The target was tRNA (N6-threonylcarbamoyladenosine(37)-N6)-methyltransferase TrmO from Thermoprotei, possibly a single domain of it.

Target sequence: MFTIKPIGVVRTLYSDDDIRNSIEGVPGYIEIFPEYEEGLEGLEEFSHIIVIAYLHKVSERQRDVLKVKPRRLVRLGIDISDVPEIGVFASDSPHRPNPIALSILELLERRKNILYVNKLDLFNGTPVIDIKPYTRDRIIDKIKVPDWINILERKILQKFGDKKIPI

Starting minibinder: MSFEEQLKEAVEELKKDPKYKDEEIEKVAKIFYERSGGSSFTLEELIFLMKAVILARRAQEDDDDDD

Here is the predicted structure of the unmutated complex.
Amino acid sequence: MFTIKPIGVVRTLYSDDDIRNSIEGVPGYIEIFPEYEEGLEGLEEFSHIIVIAYLHKVSERQRDVLKVKPRRLVRLGIDISDVPEIGVFASDSPHRPNPIALSILELLERRKNILYVNKLDLFNGTPVIDIKPYTRDRIIDKIKVPDWINILERKILQKFGDKKIPI
Amino acid sequence: MSFEEQLKEAVEELKKDPKYKDEEIEKVAKIFYERSGGSSFTLEELIFLMKAVILARRAQEDDDDDD
Repeated sequence: MFTIKPIGVVRTLYSDDDIRNSIEGVPGYIEIFPEYEEGLEGLEEFSHIIVIAYLHKVSERQRDVLKVKPRRLVRLGIDISDVPEIGVFASDSPHRPNPIALSILELLERRKNILYVNKLDLFNGTPVIDIKPYTRDRIIDKIKVPDWINILERKILQKFGDKKIPI
Repeated sequence: MSFEEQLKEAVEELKKDPKYKDEEIEKVAKIFYERSGGSSFTLEELIFLMKAVILARRAQEDDDDDD
């Protein structure tokens, strides 16, 4: 057994429901605890960062889930009747054994231990575990996905156009 | 009018000044903090949150203007 400590916390004026219903996320900031501030040196030169967070509001029952039908798009009015029930690790559902979020956010500005961000899809008060820079070596242009992903992408395109909405 | 709606209006008013600075954000946040009476944020937190909103809207406007 091992433990992981948070390094900071998410702050935003937007409610949990605003975030759940948002198309492209919301603005906010990440407050890094002062003891870790030195670790942010140089991060401000990146336009995008990877934020790893613990979804502390997921209940113990929600952590027992191993099969899901991805339902997050239903809140945006997307029909998921064509989507099969799948293993939780083949989805981005927060209801999973370890509810860790991986979010790619726009880094707008750094001032000391404060990171101003956009595209935030994490609730106010969410603990931040780690941050990494987003770099070009992470881009994979040609990928294969199951057909249910392709179907959802077409529905998103039809309803919202070319907006980049995570599935 | 909700807190978020009041903040949105304050940000829109601040955007009308093409020369606004961090000092103007702090000024507006202080007025809003004193008037709302219902904020659960400290003044410092509110300043940071307002700055985040302004920075995000500026970035969005630049992306929309990609002719």

Every structure and binding effect here was computed, not measured.

## Variant 1

We began with F41I, A52L, R57Y and Q60Y. Binder Phe41 rested against target Arg11 and Leu13, Ala52 against target Gly28, and Arg57 grazed target Tyr14; Gln60 had no lasting partner.

The prediction was a setback, so the starting design remained the baseline. No reliable pose emerged. Leucine may have crowded target Gly28, but any of the substitutions could have contributed.

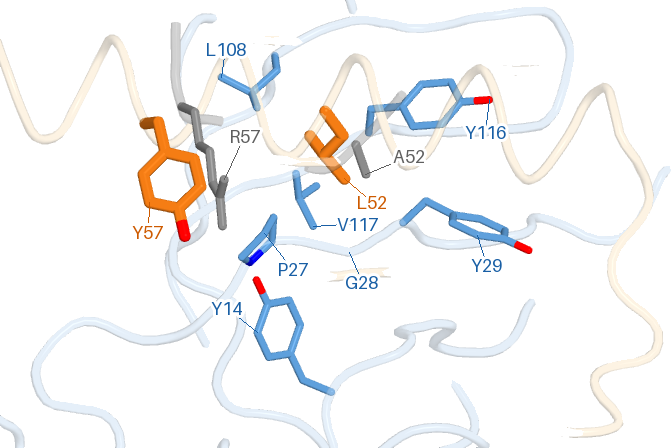
A52L and R57Y near target Tyr14 and Gly28, with old side chains gray, new ones orange and target residues blue. The close-ups each come from a single predicted structure, whose polar contacts are dashed; the description keeps to bonds found in a majority of the models.

## Variant 2

F48D and L49Q made two hydrophobic positions on the binder's third helix polar. Phe48 had contacted target Tyr29, Ile114 and Tyr116, and Leu49 target Arg11, Thr12, Leu13 and Tyr29.

The predicted hold on the target tightened greatly, and this became the baseline. Asp48 hydrogen-bonded to target Tyr116 and Gln49 to the backbone of target Leu13, while both still touched target Tyr29. Binder Lys19 replaced Lys51 as the salt-bridge partner of target Glu109. The hydrogen bonds probably helped by satisfying exposed polar groups, though neither substitution was tried alone.

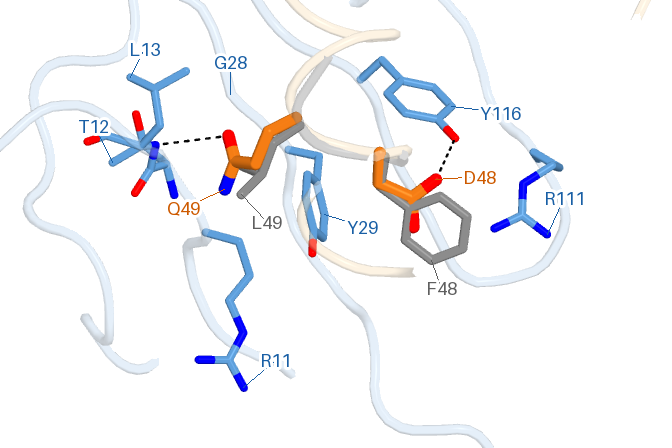
F48D and L49Q beside target Leu13, Tyr29 and Tyr116.

## Variant 3

Next came E4D, F41Y, M50L and K51R. Binder Phe41 touched target Leu13, and Lys51 lay against target Tyr116, near the like-charged Arg111. Glu4 and Met50 made no regular contact.

Predicted affinity went up, and all four were carried into the new baseline. Tyr41 kept its predecessor's contact, while Arg51 added packing against target Arg111, as flat guanidinium groups can despite their shared charge. Binder Phe3 reached target Leu13, and binder Ile31 and Phe32 reached target Tyr14. This broader packing may explain the gain.

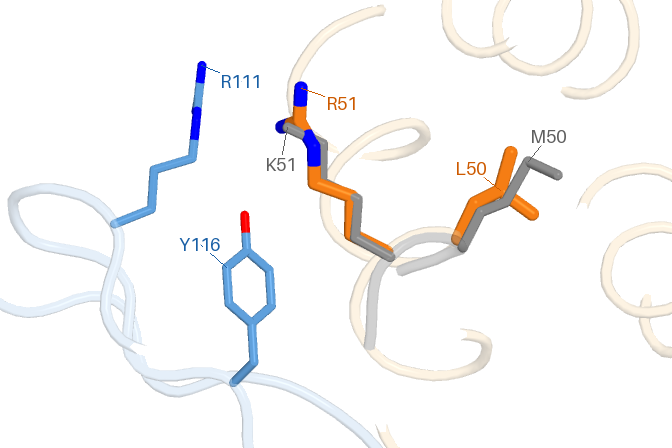
K51R and M50L, with target Arg111 and Tyr116.

## Variant 4

F3L and A56V changed binder Phe3, which touched target Leu13, and Ala56, which sat against target Pro27 and Asn118.

Compared with the baseline, this binder lost predicted affinity and was dropped. Both new residues kept those partners, but binder Ile31 and Phe32 left the target's Leu13–Tyr14 loop. The branched valine may have nudged the binder aside.

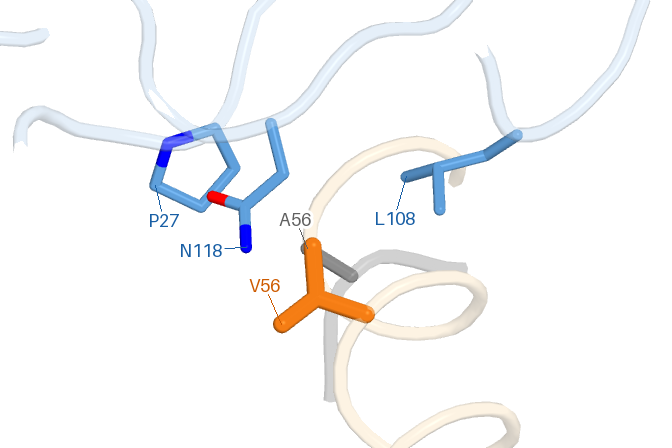
A56V beside target Pro27, Leu108 and Asn118.

## Variant 5

D48Q, Q49L, R51E and A52L altered the binder's hydrogen-bond partners for target Tyr116 and Leu13, its arginine against target Arg111, and its alanine against target Gly28.

Judged against the baseline, they greatly diminished predicted binding and were discarded. The model could not place the binder with confidence. Leucine cannot make Gln49's side-chain hydrogen bond, and crowding at binder position 52 was again plausible.

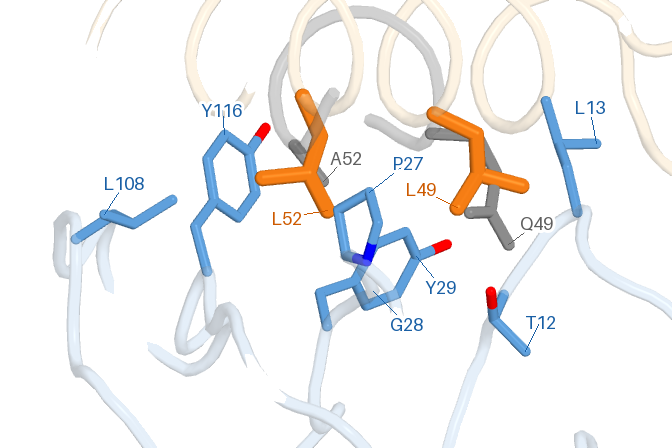
Q49L and A52L near target Leu13, Gly28 and Tyr29.

## Variant 6

F3L returned with A59K. Binder Phe3 touched target Leu13, while Ala59 only brushed target Glu106 and Leu108.

The computed result was a large setback, leaving the baseline in place. Leu3 disengaged, and Lys59 met target Leu108 without forming a salt bridge. Binder Ile31 and Phe32 lost target Tyr14, and binder Leu46 lost target Leu13, suggesting poorer coverage of that loop.

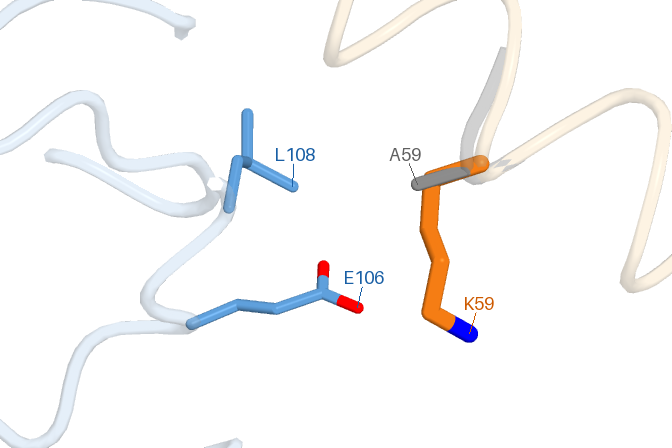
A59K beside target Glu106 and Leu108.

## Variant 7

This variant combined F32H, E45A, R51K and A52R. Binder Phe32 covered target Leu13 and Tyr14, Glu45 skimmed target Tyr29, Arg51 met target Arg111 and Tyr116, and Ala52 faced target Gly28.

The modelled hold loosened sharply, and nothing was kept. No dependable pose was found. Arginine may have been too long for Ala52's place, and histidine too polar for Phe32's.

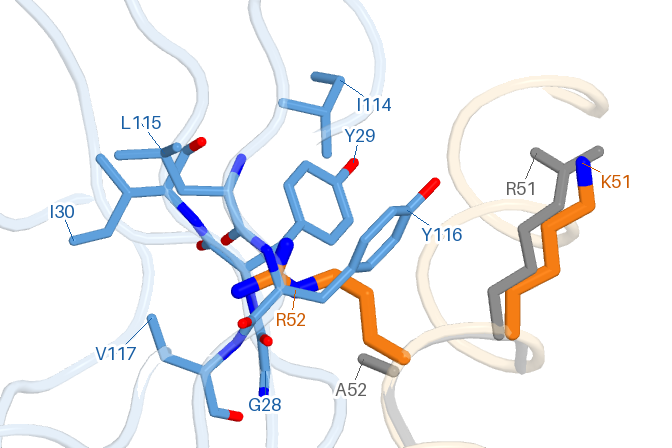
A52R and R51K laid onto the baseline pose, near target Gly28, Tyr29 and Tyr116.

## Variant 8

F3L and Q6K both lay in the binder's first helix, where Phe3 reached target Leu13 and Gln6 had no consistent partner.

Predicted affinity went down, so the baseline stayed. Neither new residue engaged the target. Losing the phenylalanine contact may have mattered, but its effect could not be separated from that of Q6K.

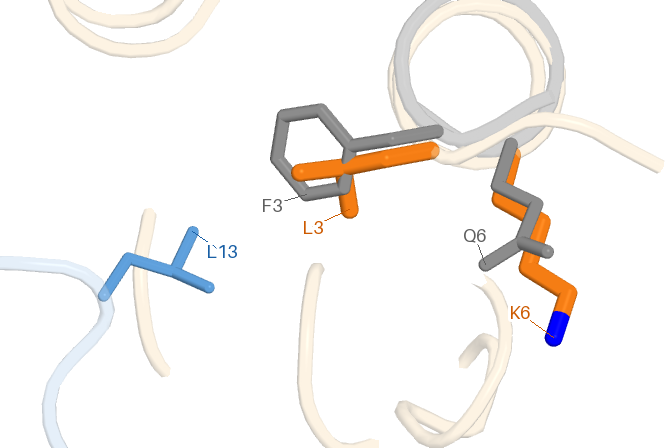
F3L and Q6K, with target Leu13.

## Variant 9

K19N accompanied A56V. Binder Lys19 formed a salt bridge with target Glu109, and Ala56 adjoined target Pro27 and Asn118.

Relative to the baseline, expected affinity fell, and the pair was set aside. Asn19 lost the bridge. Val56 additionally touched target Leu108, but binder Ile31 and Phe32 withdrew just as in variant 4, pointing to the shared valine as a likely cause.

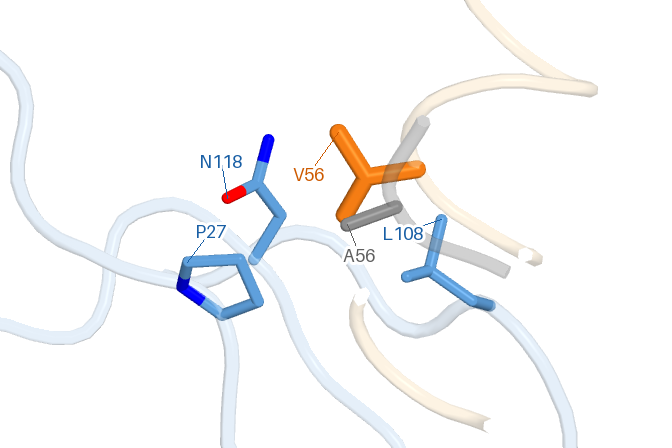
A56V among target Pro27, Leu108 and Asn118.

## Variant 10

R58Q and A59K changed binder Arg58, which had no stable contact, and Ala59, at the fringe of target Glu106 and Leu108.

Against the baseline, they diminished predicted binding and were not retained. Lys59 now formed a salt bridge with target Glu106, but binder Phe3, Ile31 and Phe32 gave up contacts with the target's Leu13–Tyr14 loop. The bridge apparently did not compensate.

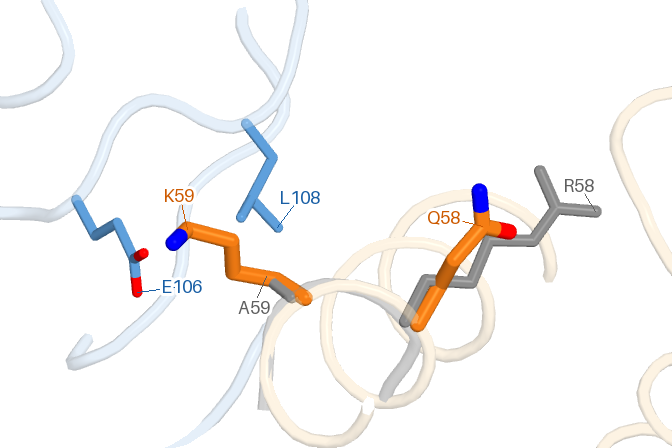
A59K and R58Q, with target Glu106 and Leu108.

## Variant 11

We then saw F3M, E45D, Q49D and D63N. Binder Phe3 touched target Leu13, Glu45 grazed target Tyr29, and Gln49 bonded to the target's Leu13 backbone; Asp63 was unengaged.

The prediction was a major setback, and the baseline stood. Met3 scarcely reached target Leu13, and Asp49 lost the hydrogen bond. Asp45 gained a backbone hydrogen bond with target Tyr29 but approached target Glu31. The shorter side chain at binder position 49 and this charge repulsion may both have hurt.

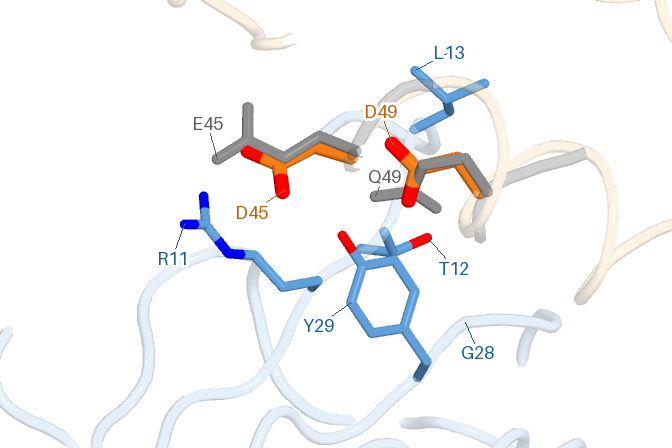
Q49D and E45D near target Thr12, Leu13 and Tyr29.

## Variant 12

Here the substitutions were Y41F, D48M, A52V and A59K. Binder Tyr41 touched target Leu13, Asp48 bonded to target Tyr116, Ala52 faced target Gly28, and Ala59 brushed target Glu106 and Leu108.

The predicted hold loosened, so none was adopted. Phe41 kept its contact, Val52 additionally reached target Pro27 and Tyr116, and Lys59 paired with target Glu106. Met48, however, lost the hydrogen bond, and binder Ile31 and Phe32 disengaged, probably outweighing those additions.

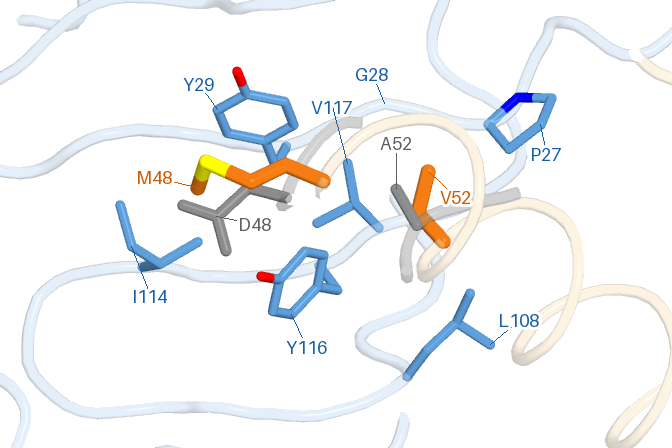
A52V and D48M near target Gly28, Tyr29, Ile114 and Tyr116.

## Variant 13

I31M, V53L, A56F and A59L mostly added bulk. Binder Ile31 touched target Tyr14, Val53 and Ala56 met target Pro27, and Ala59 lay just within reach of target Leu108.

Computed affinity dropped steeply, and the baseline was retained. The pose was too uncertain to read. Phenylalanine at binder position 56, where even valine seemed awkward, was one suspect.

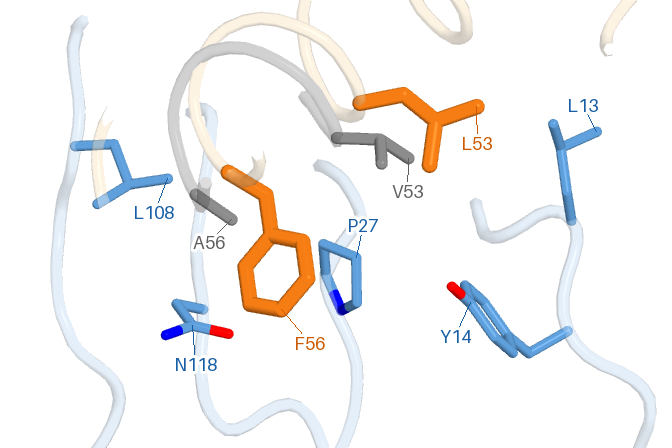
A56F and V53L near target Pro27, Leu108 and Asn118.

## Variant 14

E12K and D64E changed two binder residues without persistent target contacts.

Compared with the baseline, predicted affinity was essentially unchanged, and neither was kept. Both positions stayed off the interface, which probably explained their tolerance. Binder Ile31 lost target Tyr14 at no evident cost.

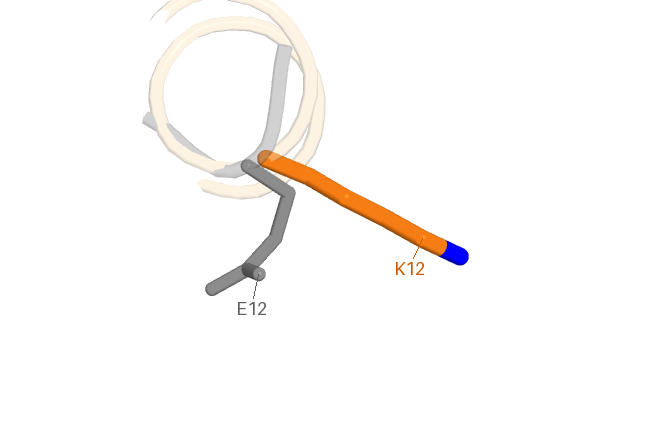
E12K, with no target residue close enough to be drawn.

## Variant 15

S2T joined A59K. Binder Ser2 was unengaged, and Ala59 lightly touched target Glu106 and Leu108.

Judged against the baseline, the pair made no real difference to predicted binding and was left behind. Lys59 bridged to target Glu106, and the other contacts survived. Lysine therefore seemed tolerable here, although its salt bridge brought no apparent benefit.

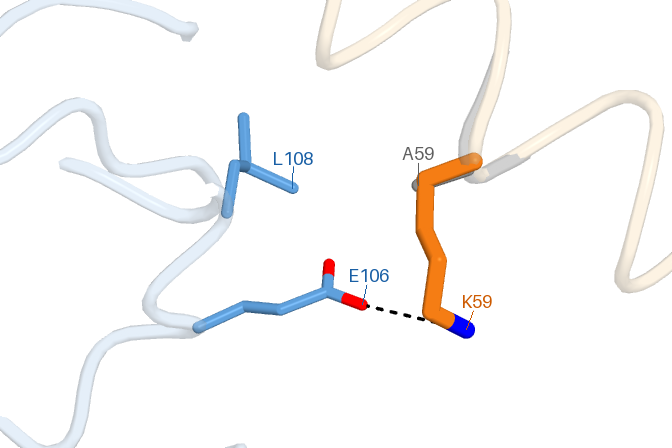
A59K next to target Glu106 and Leu108.

## Variant 16

F3L was paired with K27E. Binder Phe3 rested on target Leu13, while Lys27 had no regular partner.

The prediction was a neutral change, and the baseline remained. Neither new residue held a target contact, so Phe3 appeared dispensable in this setting. The contacts did not explain why variant 8 had fared worse, or why F3L and A59K, each tolerated elsewhere, had done so poorly together.

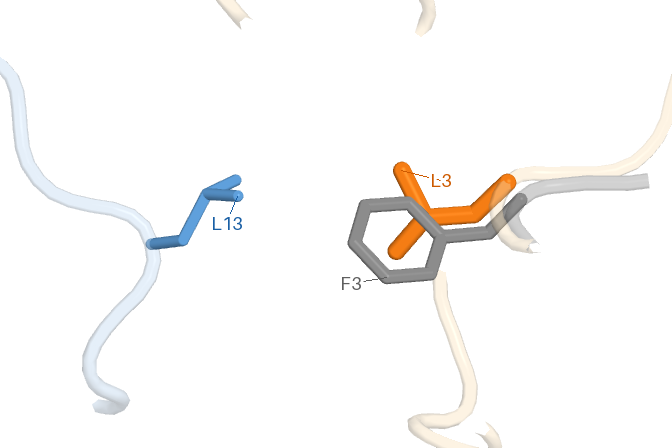
F3L, with target Leu13.

## Variant 17

D48A, R51Y, V53I and A59V all lay on the binder's third helix. Asp48 bonded to target Tyr116, Arg51 met target Arg111 and Tyr116, Val53 touched target Pro27, and Ala59 skimmed target Leu108.

The modelled hold loosened greatly, and the variant was dropped. Tyr51 hydrogen-bonded to target Glu109 and Arg111, Ile53 reached target Tyr14, and Val59 met target Leu108. But Ala48 lost target Tyr116, and binder Arg35 lost its salt bridge to target Asp18. Those losses likely counted for more.

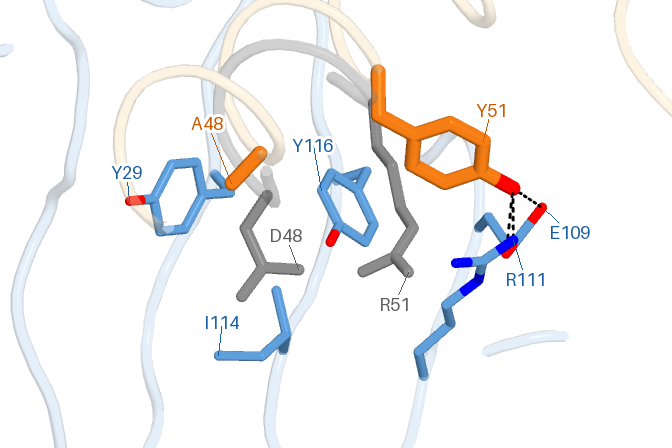
R51Y and D48A near target Tyr29, Glu109, Arg111 and Tyr116.

## Variant 18

Q49N and A52N changed binder Gln49, which touched target Thr12 and Tyr29 and bonded to the target's Leu13 backbone, and Ala52, opposite target Gly28.

Predicted affinity fell sharply, and neither was kept. Asn49 preserved the hydrogen bond but lost target Thr12 and Tyr29. Asn52 bonded to the backbone of target Gly28 and Val117, yet the pose shifted and binder Phe3, Ile31 and Ala56 lost contacts. A shorter reach at position 49 and extra bulk at 52 may have displaced the binder.

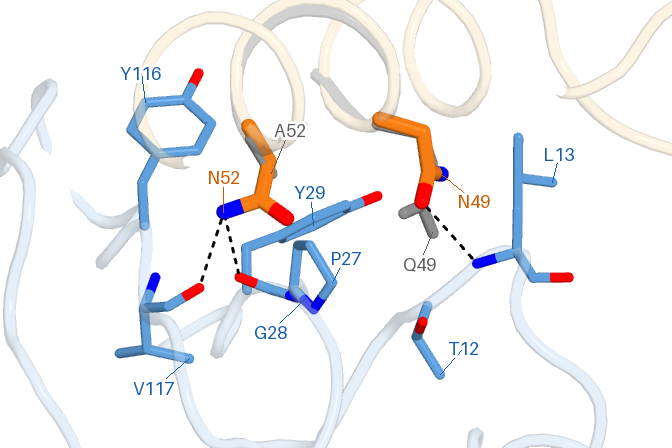
Q49N and A52N near target Leu13, Gly28, Tyr29 and Val117.

## What the predictions favored

The best design was variant 3, carrying E4D, F41Y, F48D, L49Q, M50L and K51R. It had a confidently modelled interface and far better predicted binding than the start.

Final sequence: MSFDEQLKEAVEELKKDPKYKDEEIEKVAKIFYERSGGSSYTLEELIDQLRAVILARRAQEDDDDDD

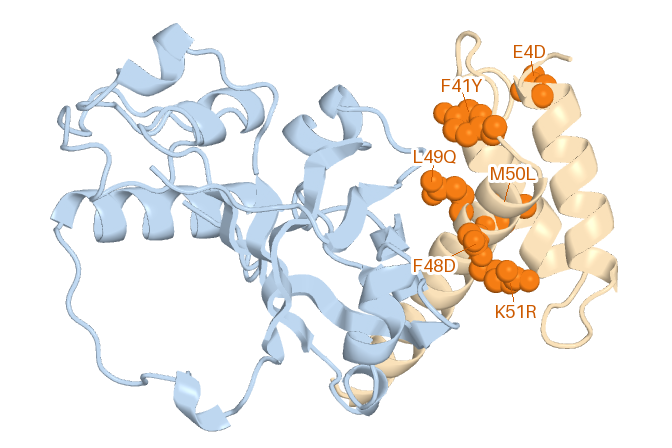
The final complex, with the target pale blue, the binder pale orange and side chains that differ from the start as orange spheres.

The predictions favored a third helix with well-placed polar side chains: binder Asp48 for target Tyr116, and Gln49, long enough to bond to the target's Leu13 backbone while touching Tyr29. Binder Arg51 and Leu55 packed around target Tyr116, and Val53 against target Pro27. Small alanines were preferred at binder positions 52 and 56, facing target Gly28 and Pro27.

Around that helix, the models favored hydrophobic and aromatic cover for target Leu13 and Tyr14, notably from binder Phe32, Tyr41 and Leu46. Binder Lys19 and Arg35 supplied positive charges for target Glu109 and Asp18.

The predictions argued against enlarging binder Ala52 or Ala56, replacing Asp48 or Gln49, or trading existing packing for a peripheral salt bridge. Because substitutions always came in groups, these preferences remained inferences.